The target is an ACT domain-containing protein from Pedobacter.

Target sequence: MSRYITIISTIIESGSDTGLIALAAAGLQDISEWSIDLEDCDKVIRIVSAKDISNEFCEKLALFGIKASVMQIFDDRYHLM

Starting nanobody, numbered sequentially along the chain: DVQLVESGGGLVQAGGSLGLSCAASGTIGSIKVMGWYRQAPGKQREMVATSISASRSIYADSAKGRFTISRDNAKNTVYLQMNSLKPEDTAVYYCNYVSRDGDGEPESYWGQGTQVTVSS

Here is the predicted structure of the unmutated complex.
């Protein structure tokens, strides 16, 4: 079973968007875990998923008005995608 | 234009330690994902450790418990402390920065690499 790690930065600086990010993650069944760094001005999200969900996740955030950029994607052998 | 300069590579005995550093020159975006990768002959380049923010990092399974990544944002520098080195850690080690400023697109930068050789 494939495993991907996706690193995403959010463009907005509001911490109140954490609930919307959680909704986006919950709406994608291939995500097994995720976290967000709220202690830094860089709201960087780490997602672990069974397939490359980067486009789908960013699209869901865009529906909520949250701009996001994919910084990196790794596969389960830690190769850059 | 950004240039990444790696240092700290060399020859070390199995069980030994080595510290790598990578400093960026020039203007880079404030949002930075900084990491270390390695490529052994005949293998694909693989992530070893990535600092994804000031307080969070990701480690490859082969590095966990032995390697520690750290960063100094003020100096645009990322470090890799490698302990308990094994011959299979022998590779060219590269640093990589992916940075973004404002709502611009992320940009990726690579160093030239530094050789790490672990003798048995």
């Amino acid at each position: 079973m494939s495993r991907y790690i996706t690193i995403i930065s959010t463009i907005i600086e509001s911490g109140s968007d954490t609930g919307l990010i959680a909704l986006a993650a919950a709406g994608l069944q291939d995500i097994s875990e995720w976290s967000i760094d709220l202690e830094d001005c860089d709201k960087v999200i780490r997602i672990v998923s069974a397939k490359d969900i980067s486009n789908e996740f960013c699209e869901k955030l865009a529906l909520f008005g949250i701009k996001a950029s994919v910084m990196q994607i790794f596969d389960d052998r830690y190769h850059l995608m | 234009d950004v240039q990444l300069v790696e240092s700290g590579g060399g020859l070390v005995q199995a069980g030994g330690s080595l510290g790598l550093s990578c400093a960026a020159s020039g203007t880079i975006g404030s949002i930075k994902v900084m990491g270390w990768y390695r490529q052994a002959p005949g293998k694909q380049r693989e992530m070893v450790a990535t600092s994804i923010s000031a307080s969070r990092s990701i480690y490859a399974d082969s590095a966990k418990g032995r390697f520690t990544i750290s960063r100094d944002n003020a100096k645009n520098t990322v470090y890799l402390q490698m302990n308990s080195l094994k011959p299979e850690d022998t590779a060219v080690y590269y640093c990589n920065y992916v940075s973004r400023d404002g709502d611009g697109e992320p940009e990726s930068y690579w160093g030239q690499g530094t050789q790490v050789t672990v003798s048995s």

Every structure here is computed, and every change in binding is a model's judgment of a predicted interface, with nothing measured.

## Ile58 to Phe

What happens when the nanobody's isoleucine 58, in CDR2, is changed to phenylalanine?

Prediction: Affinity stays about the same. Ile58 rests against the target's Ile5, Ile7 and Arg46, and the ring keeps those partners while also reaching Phe74. Nearby, the binder's Ile52 loses touch with the target's Val44, so the gain and loss may cancel. The starting design remains the parent.

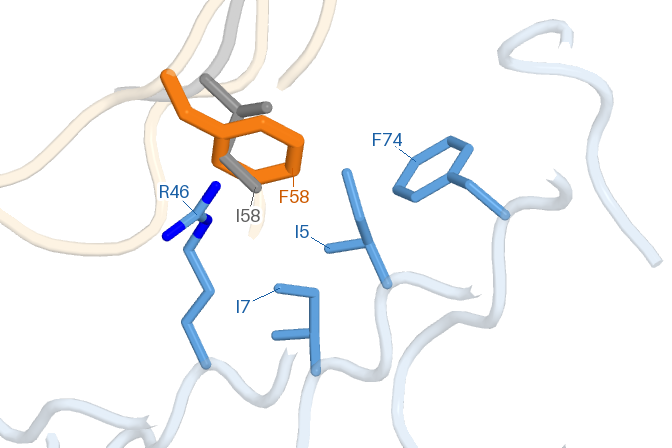
Isoleucine 58 to phenylalanine beside the target's Ile5, Ile7, Arg46 and Phe74, with the old side chain in gray, the new one in orange and target residues in blue. Throughout, dashed lines are the polar contacts of just the one model drawn; a bond that most other predictions lack is treated as absent in the text.

## Val33 to Arg

How does the parent respond to changing valine 33, in CDR1, to arginine?

Prediction: Modelled affinity falls sharply. Val33 lies against the target's Met71, whereas the mutant cannot be placed on the target with confidence. There are no new contacts to inspect, but a long, charged side chain plausibly fits poorly at this greasy spot.

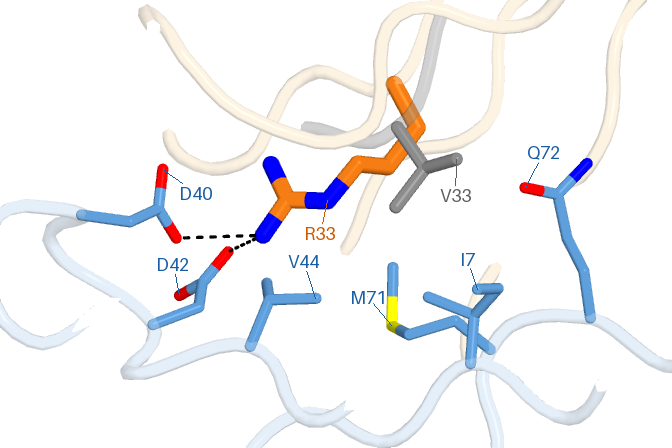
Valine 33 to arginine, with the target's Ile7, Asp40, Asp42, Val44, Met71 and Gln72.

## Arg100 to Tyr

In CDR3, what comes of mutating arginine 100 to tyrosine?

Prediction: The mutant shows a predicted loss. Arg100 hydrogen bonds to the target's Ser9 and lies along Ile11, Ser69 and Met71. Tyrosine keeps only Ser69 and Met71, which suggests that a stiff ring cannot follow the path of arginine's flexible chain and polar tip.

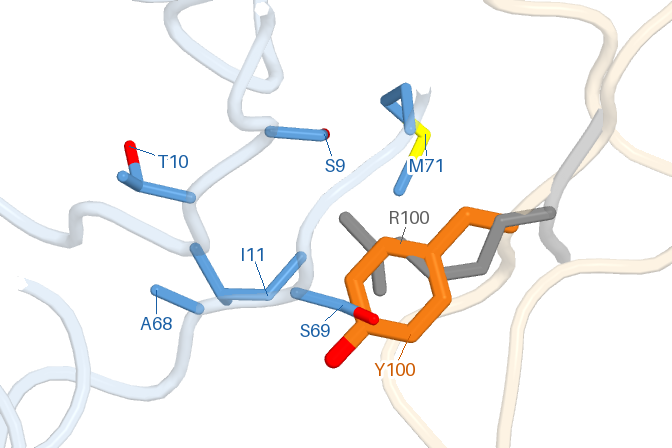
Arginine 100 to tyrosine, near the target's Ser9, Ile11, Ser69 and Met71.

## Ser53 to Arg

What does serine 53 to arginine do in CDR2?

Prediction: Computed affinity falls. Serine's hydrogen bond to the target's Asp37 gives way to packing and a salt bridge with Asp40. The binder's Ser55 also loses its hydrogen bond to Asp37, and Arg56 stops packing there. The new charge pair apparently does not repay the disruption around Asp37.

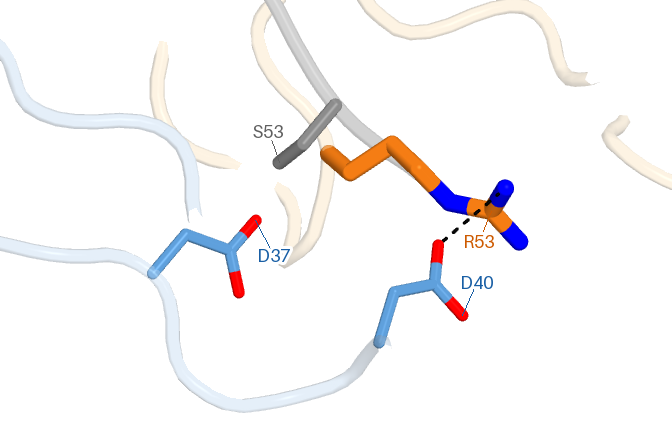
Serine 53 to arginine, with the target's Asp37 and Asp40.

## Pro106 to Asn

Does affinity move when proline 106, in CDR3, is changed to asparagine?

Prediction: It is essentially unchanged. Proline packs against the target's Ser69 and Met71, while asparagine hydrogen bonds to Ser69 and the backbone of Val70. Elsewhere, the binder's Arg56 gains a hydrogen bond to the backbone of the target's Val44, and Ile52 loses its packing on that residue. Trading packing for polar contacts seems to come out even, and the parent keeps proline.

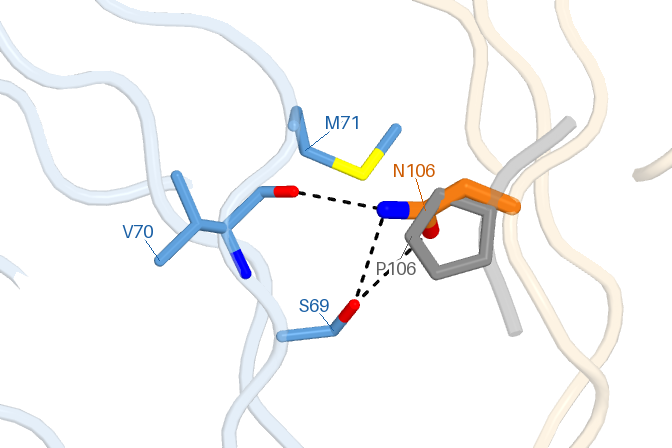
Proline 106 to asparagine, beside the target's Ser69, Val70 and Met71.

## Ile58 to Pro

Back in CDR2, what is the effect of isoleucine 58 to proline?

Prediction: A large loss is expected. Isoleucine covers the target's Ile5, Ile7 and Arg46, but the mutant has no dependable modelled complex. Proline removes a backbone hydrogen bond donor and restricts the chain, so it may distort this stretch of the nanobody.

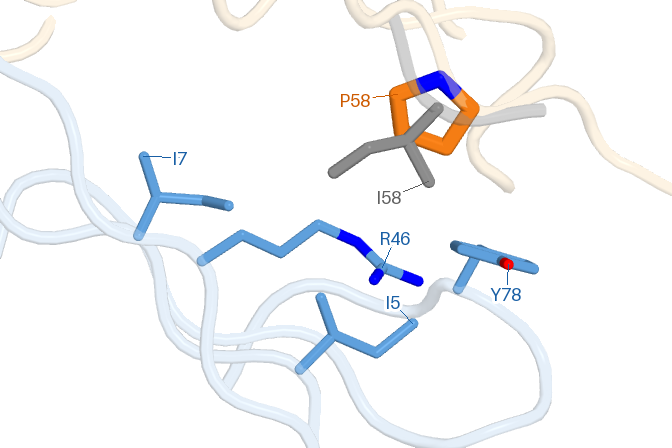
Isoleucine 58 to proline, with the target's Ile5, Ile7, Arg46 and Tyr78.

## Ala54 to Arg

How does alanine 54 to arginine, also in CDR2, compare with the parent?

Prediction: The two are about level in modelled affinity. Alanine only grazes the target's Asp40, and arginine merely brushes Glu39 and Asp40. The charges are complementary, but no steady salt bridge forms, and the mutation is not carried forward.

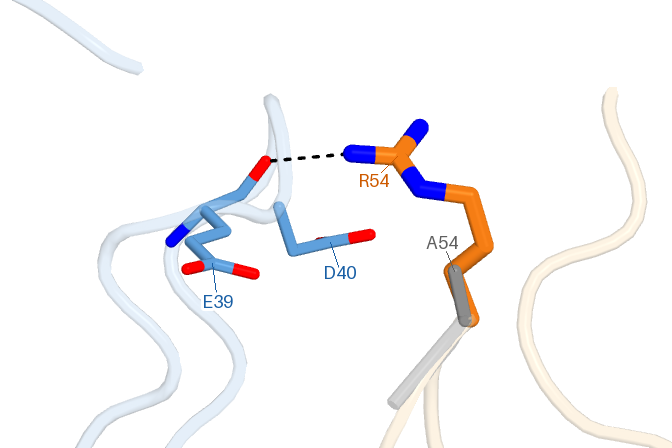
Alanine 54 to arginine, near the target's Glu39 and Asp40.

## Ser53 to Phe

What follows from mutating serine 53 to phenylalanine?

Prediction: Computed affinity drops steeply. The parent's serine hydrogen bonds to the target's Asp37, and with phenylalanine no reliable binding arrangement emerges. A bulky ring with no hydrogen bond donor is probably a poor match for this acidic patch.

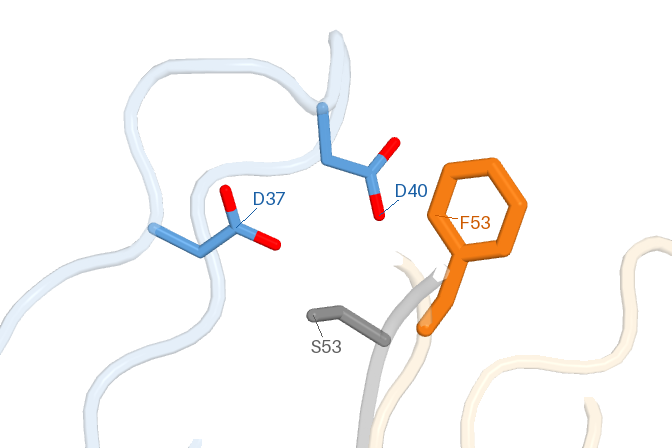
Serine 53 to phenylalanine, with the target's Asp37 and Asp40.

## Thr50 to Ser

What happens with threonine 50 to serine, which removes a methyl group from CDR2?

Prediction: Modelled affinity rises substantially, and this mutant becomes the parent. Thr50 hardly meets the target's Gln72 and Phe74, whereas Ser50 hydrogen bonds to Gln72, a bond that the binder's Asn96 gives up. The binder's Ile58 shifts from the target's Ile5 and Ile7 to Phe74, and Asp61 adds a backbone hydrogen bond with the target's Tyr78. Losing the methyl may let the surfaces settle together better, so the benefit need not come from serine's own bond.

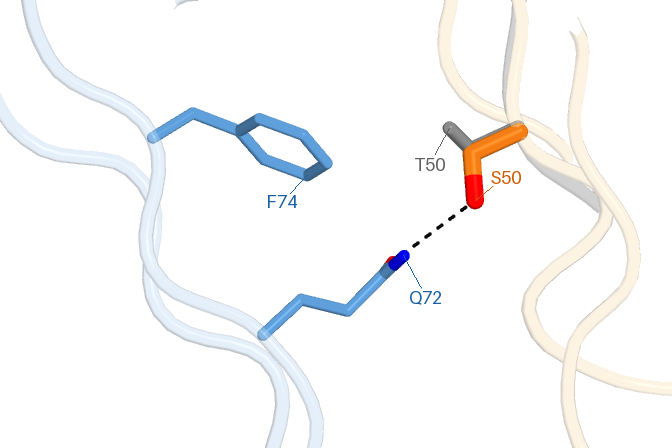
Threonine 50 to serine, beside the target's Gln72 and Phe74.

## Arg56 to Trp

With Ser50 in place, how does arginine 56 to tryptophan fare in CDR2?

Prediction: The result is a large predicted loss. Arg56 hydrogen bonds to the target's Ser35 and the backbone of Ile36, and lies against Asp37. Tryptophan packs on the same residues without those bonds. The binder's Asn96 regains its bond to the target's Gln72, but Asp61 loses its backbone bond with Tyr78. This polar strand seems to prefer arginine's donors and positive charge to a broad ring.

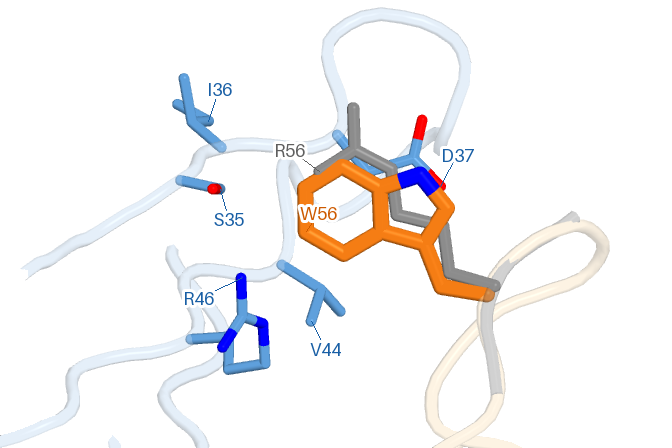
Arginine 56 to tryptophan, with the target's Ser35, Ile36, Asp37, Val44 and Arg46.

## Val33 to Leu

Returning to CDR1, what does valine 33 to leucine do?

Prediction: Computed affinity rises, and the mutant, carrying both Ser50 and Leu33, becomes the parent. Valine touches only the target's Met71, while leucine also reaches Ile7 and Gln72. The binder's Val98 now packs on Gln72 too, and the hydrogen bond to that residue passes from Ser50 back to Asn96. Leucine likely fills spare room without the charge and length that arginine brought.

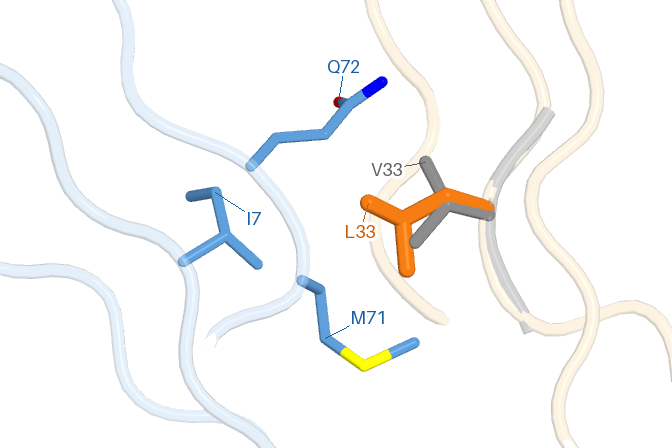
Valine 33 to leucine, among the target's Ile7, Met71 and Gln72.

## Arg56 to Trp alongside Leu33

What does arginine 56 to tryptophan do in this parent?

Prediction: Modelled affinity falls, though less steeply than before. Here arginine hydrogen bonds to the backbone of the target's Ile36 and packs on Asp37. Tryptophan again offers only packing against Ser35, Ile36 and Asp37. The parent's arginine no longer bonds to Ser35, so there may be less to lose.

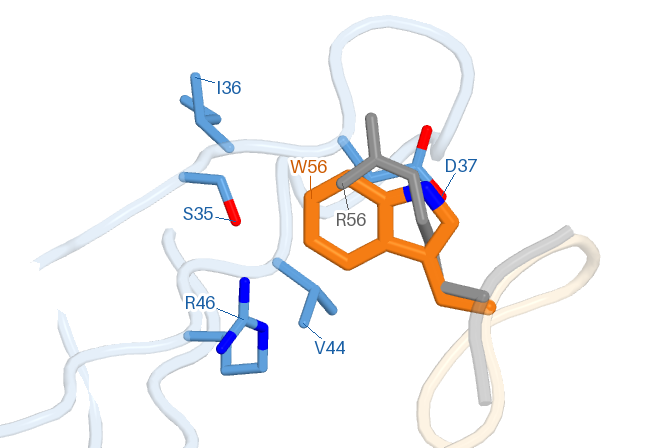
Arginine 56 to tryptophan in the Leu33 parent, near the target's Ser35, Ile36, Asp37, Val44 and Arg46.

## Tyr59 to Met

Does changing tyrosine 59 to methionine, in CDR2, make a difference?

Prediction: It brings a loss in computed affinity. Either side chain makes only glancing contact with the target's Tyr78. The change shows up next door, where the binder's Ile58 leaves the target's Phe74 for Ile5, Ile7 and Arg46. Tyr59 may therefore act indirectly, by holding its neighbor in position.

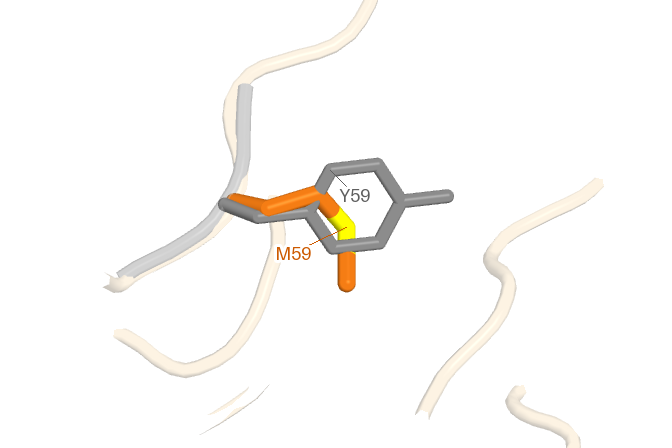
Tyrosine 59 to methionine, with no target residue close enough to be drawn.

## Ser57 to Gln

And what about serine 57 to glutamine, in the same loop?

Prediction: Affinity holds roughly steady. Neither side chain makes a lasting contact with the target, so the longer amide has little to gain or disturb. The parent keeps serine.

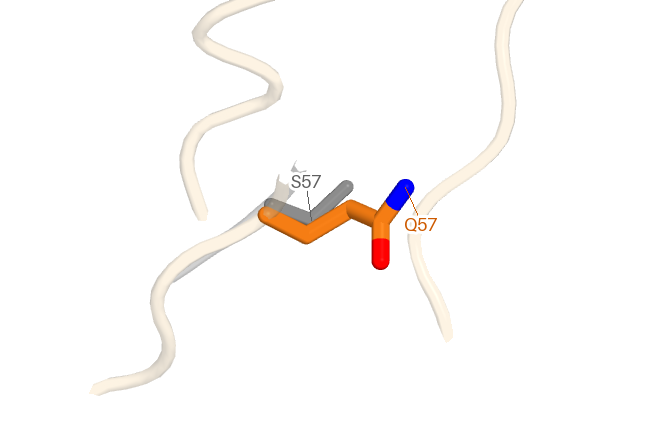
Serine 57 to glutamine, where no target residue lies near enough to show.

## Ile58 to Phe alongside Ser50 and Leu33

How does isoleucine 58 to phenylalanine play out in the current parent?

Prediction: This time predicted affinity falls sharply. Isoleucine packs on the target's Phe74, and the ring adds Ile5 and Ile7. Elsewhere the binder's Ile52 meets the target's Arg46, Arg56 bonds to the backbone of Val44, and Val98 meets Met71. These added contacts do not explain the loss. The same mutation was neutral in the starting design, so its effect evidently depends on the surrounding residues.

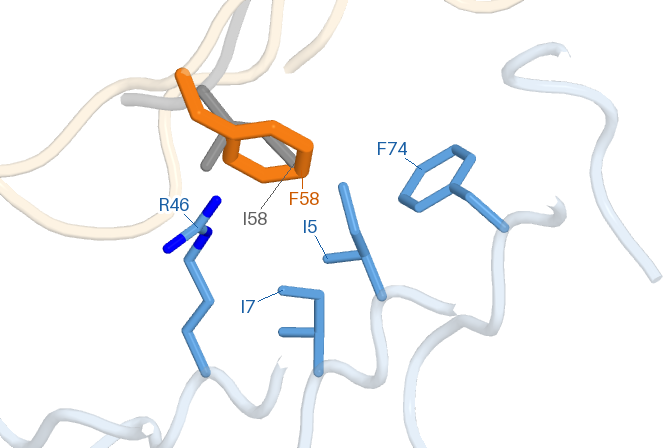
Isoleucine 58 to phenylalanine in the Ser50 and Leu33 parent, with the target's Ile5, Ile7, Arg46 and Phe74.

## Lys32 to Asn

What is the effect of lysine 32 to asparagine in CDR1?

Prediction: The model gives a large loss. Lys32 forms a salt bridge with the target's Asp42 and lies against Asp42 and Met71, while the shorter, neutral asparagine holds no steady contact. The binder's Ser53 also trades its bond to the target's Asp37, and its packing on Asp40, for a hydrogen bond to Asp40. New packing by the binder's Ile31 on Ser9 and Ile52 on Arg46 apparently cannot replace lysine's reach and charge.

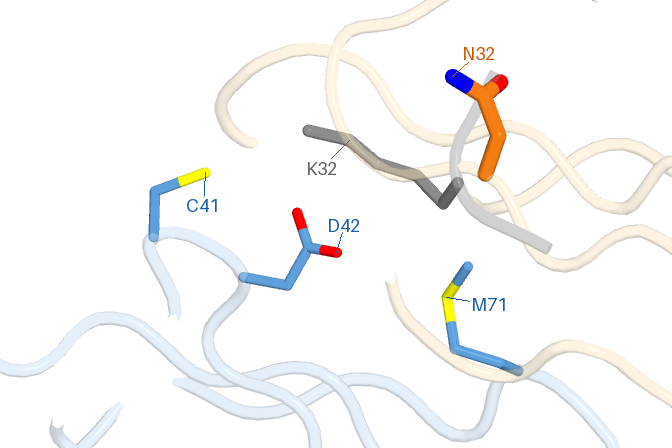
Lysine 32 to asparagine, beside the target's Cys41, Asp42 and Met71.

## Ser53 to Asn

What happens when serine 53 is mutated to asparagine?

Prediction: Computed affinity falls a long way. Asparagine keeps the hydrogen bond to the target's Asp37 but not the packing on Asp40, and the binder's Ser55 loses its own bond to Asp37. Farther off, the binder's Ile58 leaves Phe74, Val98 replaces Arg100 against Met71, and Arg100 gains a bond to the backbone of Ser9. Together with arginine and phenylalanine, this suggests that the position needs serine's small size as well as its hydroxyl.

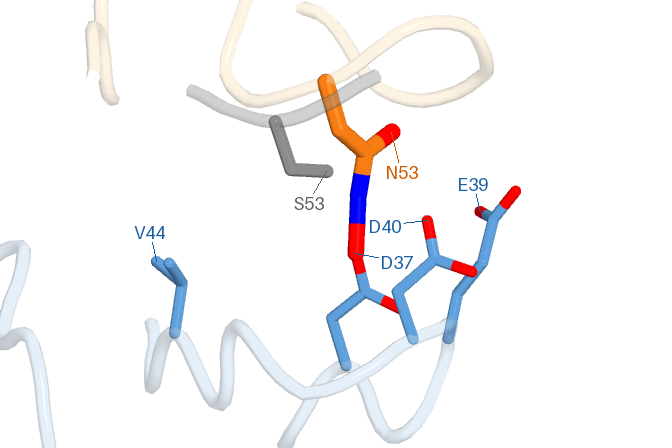
Serine 53 to asparagine, with the target's Asp37, Glu39, Asp40 and Val44.

## Arg56 to Tyr

How does arginine 56 to tyrosine compare with the parent?

Prediction: A steep loss is expected. Arginine bonds to the backbone of the target's Ile36 and rests on Asp37, whereas tyrosine leaves both to pack against and hydrogen bond with Arg46. As with tryptophan, the likely cost is giving up the backbone bond and the positive charge beside Asp37.

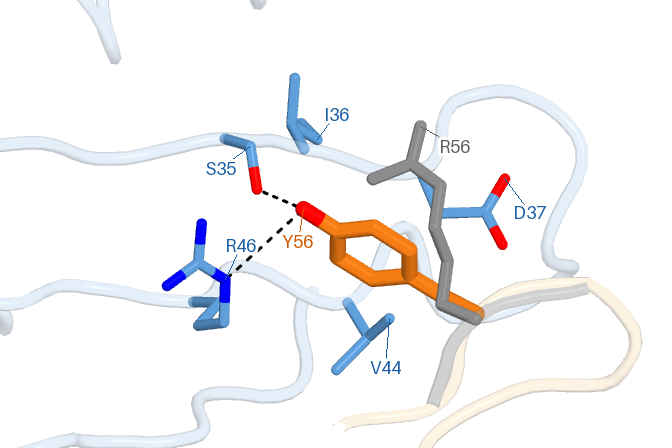
Arginine 56 to tyrosine, near the target's Ser35, Ile36, Asp37, Val44 and Arg46.

## What this target wants

The best design carries threonine 50 to serine and valine 33 to leucine. Its predicted affinity is far higher than that of the start, and its modelled interface is moderately confident.

Final sequence: DVQLVESGGGLVQAGGSLGLSCAASGTIGSIKLMGWYRQAPGKQREMVASSISASRSIYADSAKGRFTISRDNAKNTVYLQMNSLKPEDTAVYYCNYVSRDGDGEPESYWGQGTQVTVSS

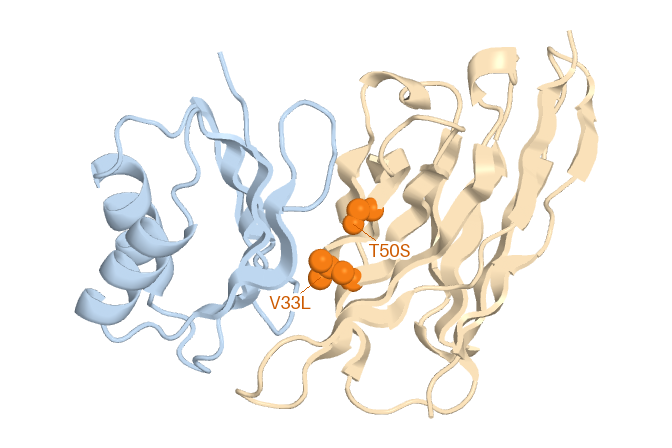
The whole final complex, with the target in pale blue, the binder in pale orange and the side chains that differ from the start as orange spheres.

Around the target's Ile7, Met71, Gln72 and Phe74, the predictions favor modest changes in size: a nonpolar leucine at binder position 33, a small serine at 50, and isoleucine kept at 58, with Tyr59 beside it.

Along the target's polar and acidic side, they favor well-placed donors and positive charges. The binder's Ser53 and Ser55 bond to Asp37, Arg56 to the backbone of Ile36, and Arg100 to Ser9, while Lys32 and Arg100 pair with Asp42.

Other modelled contacts are never tested by mutation. The binder's framework residues Tyr37, Gln44, Met47, Ala60, Asp61 and Trp110 meet the target's stretch from Gln72 to Leu80. In CDR3, Asn96 bonds to the target's Gln72, and Asp103 pairs with Lys67.

The substitutions tried at binder positions 54, 57 and 106 make little predicted difference. The predictions argue against arginine at 33, larger side chains at 53, aromatic rings at 56 or 100, and giving up Lys32 or Tyr59. At 58 they disfavor proline and, once Ser50 and Leu33 are present, phenylalanine, even though it touches more of the target.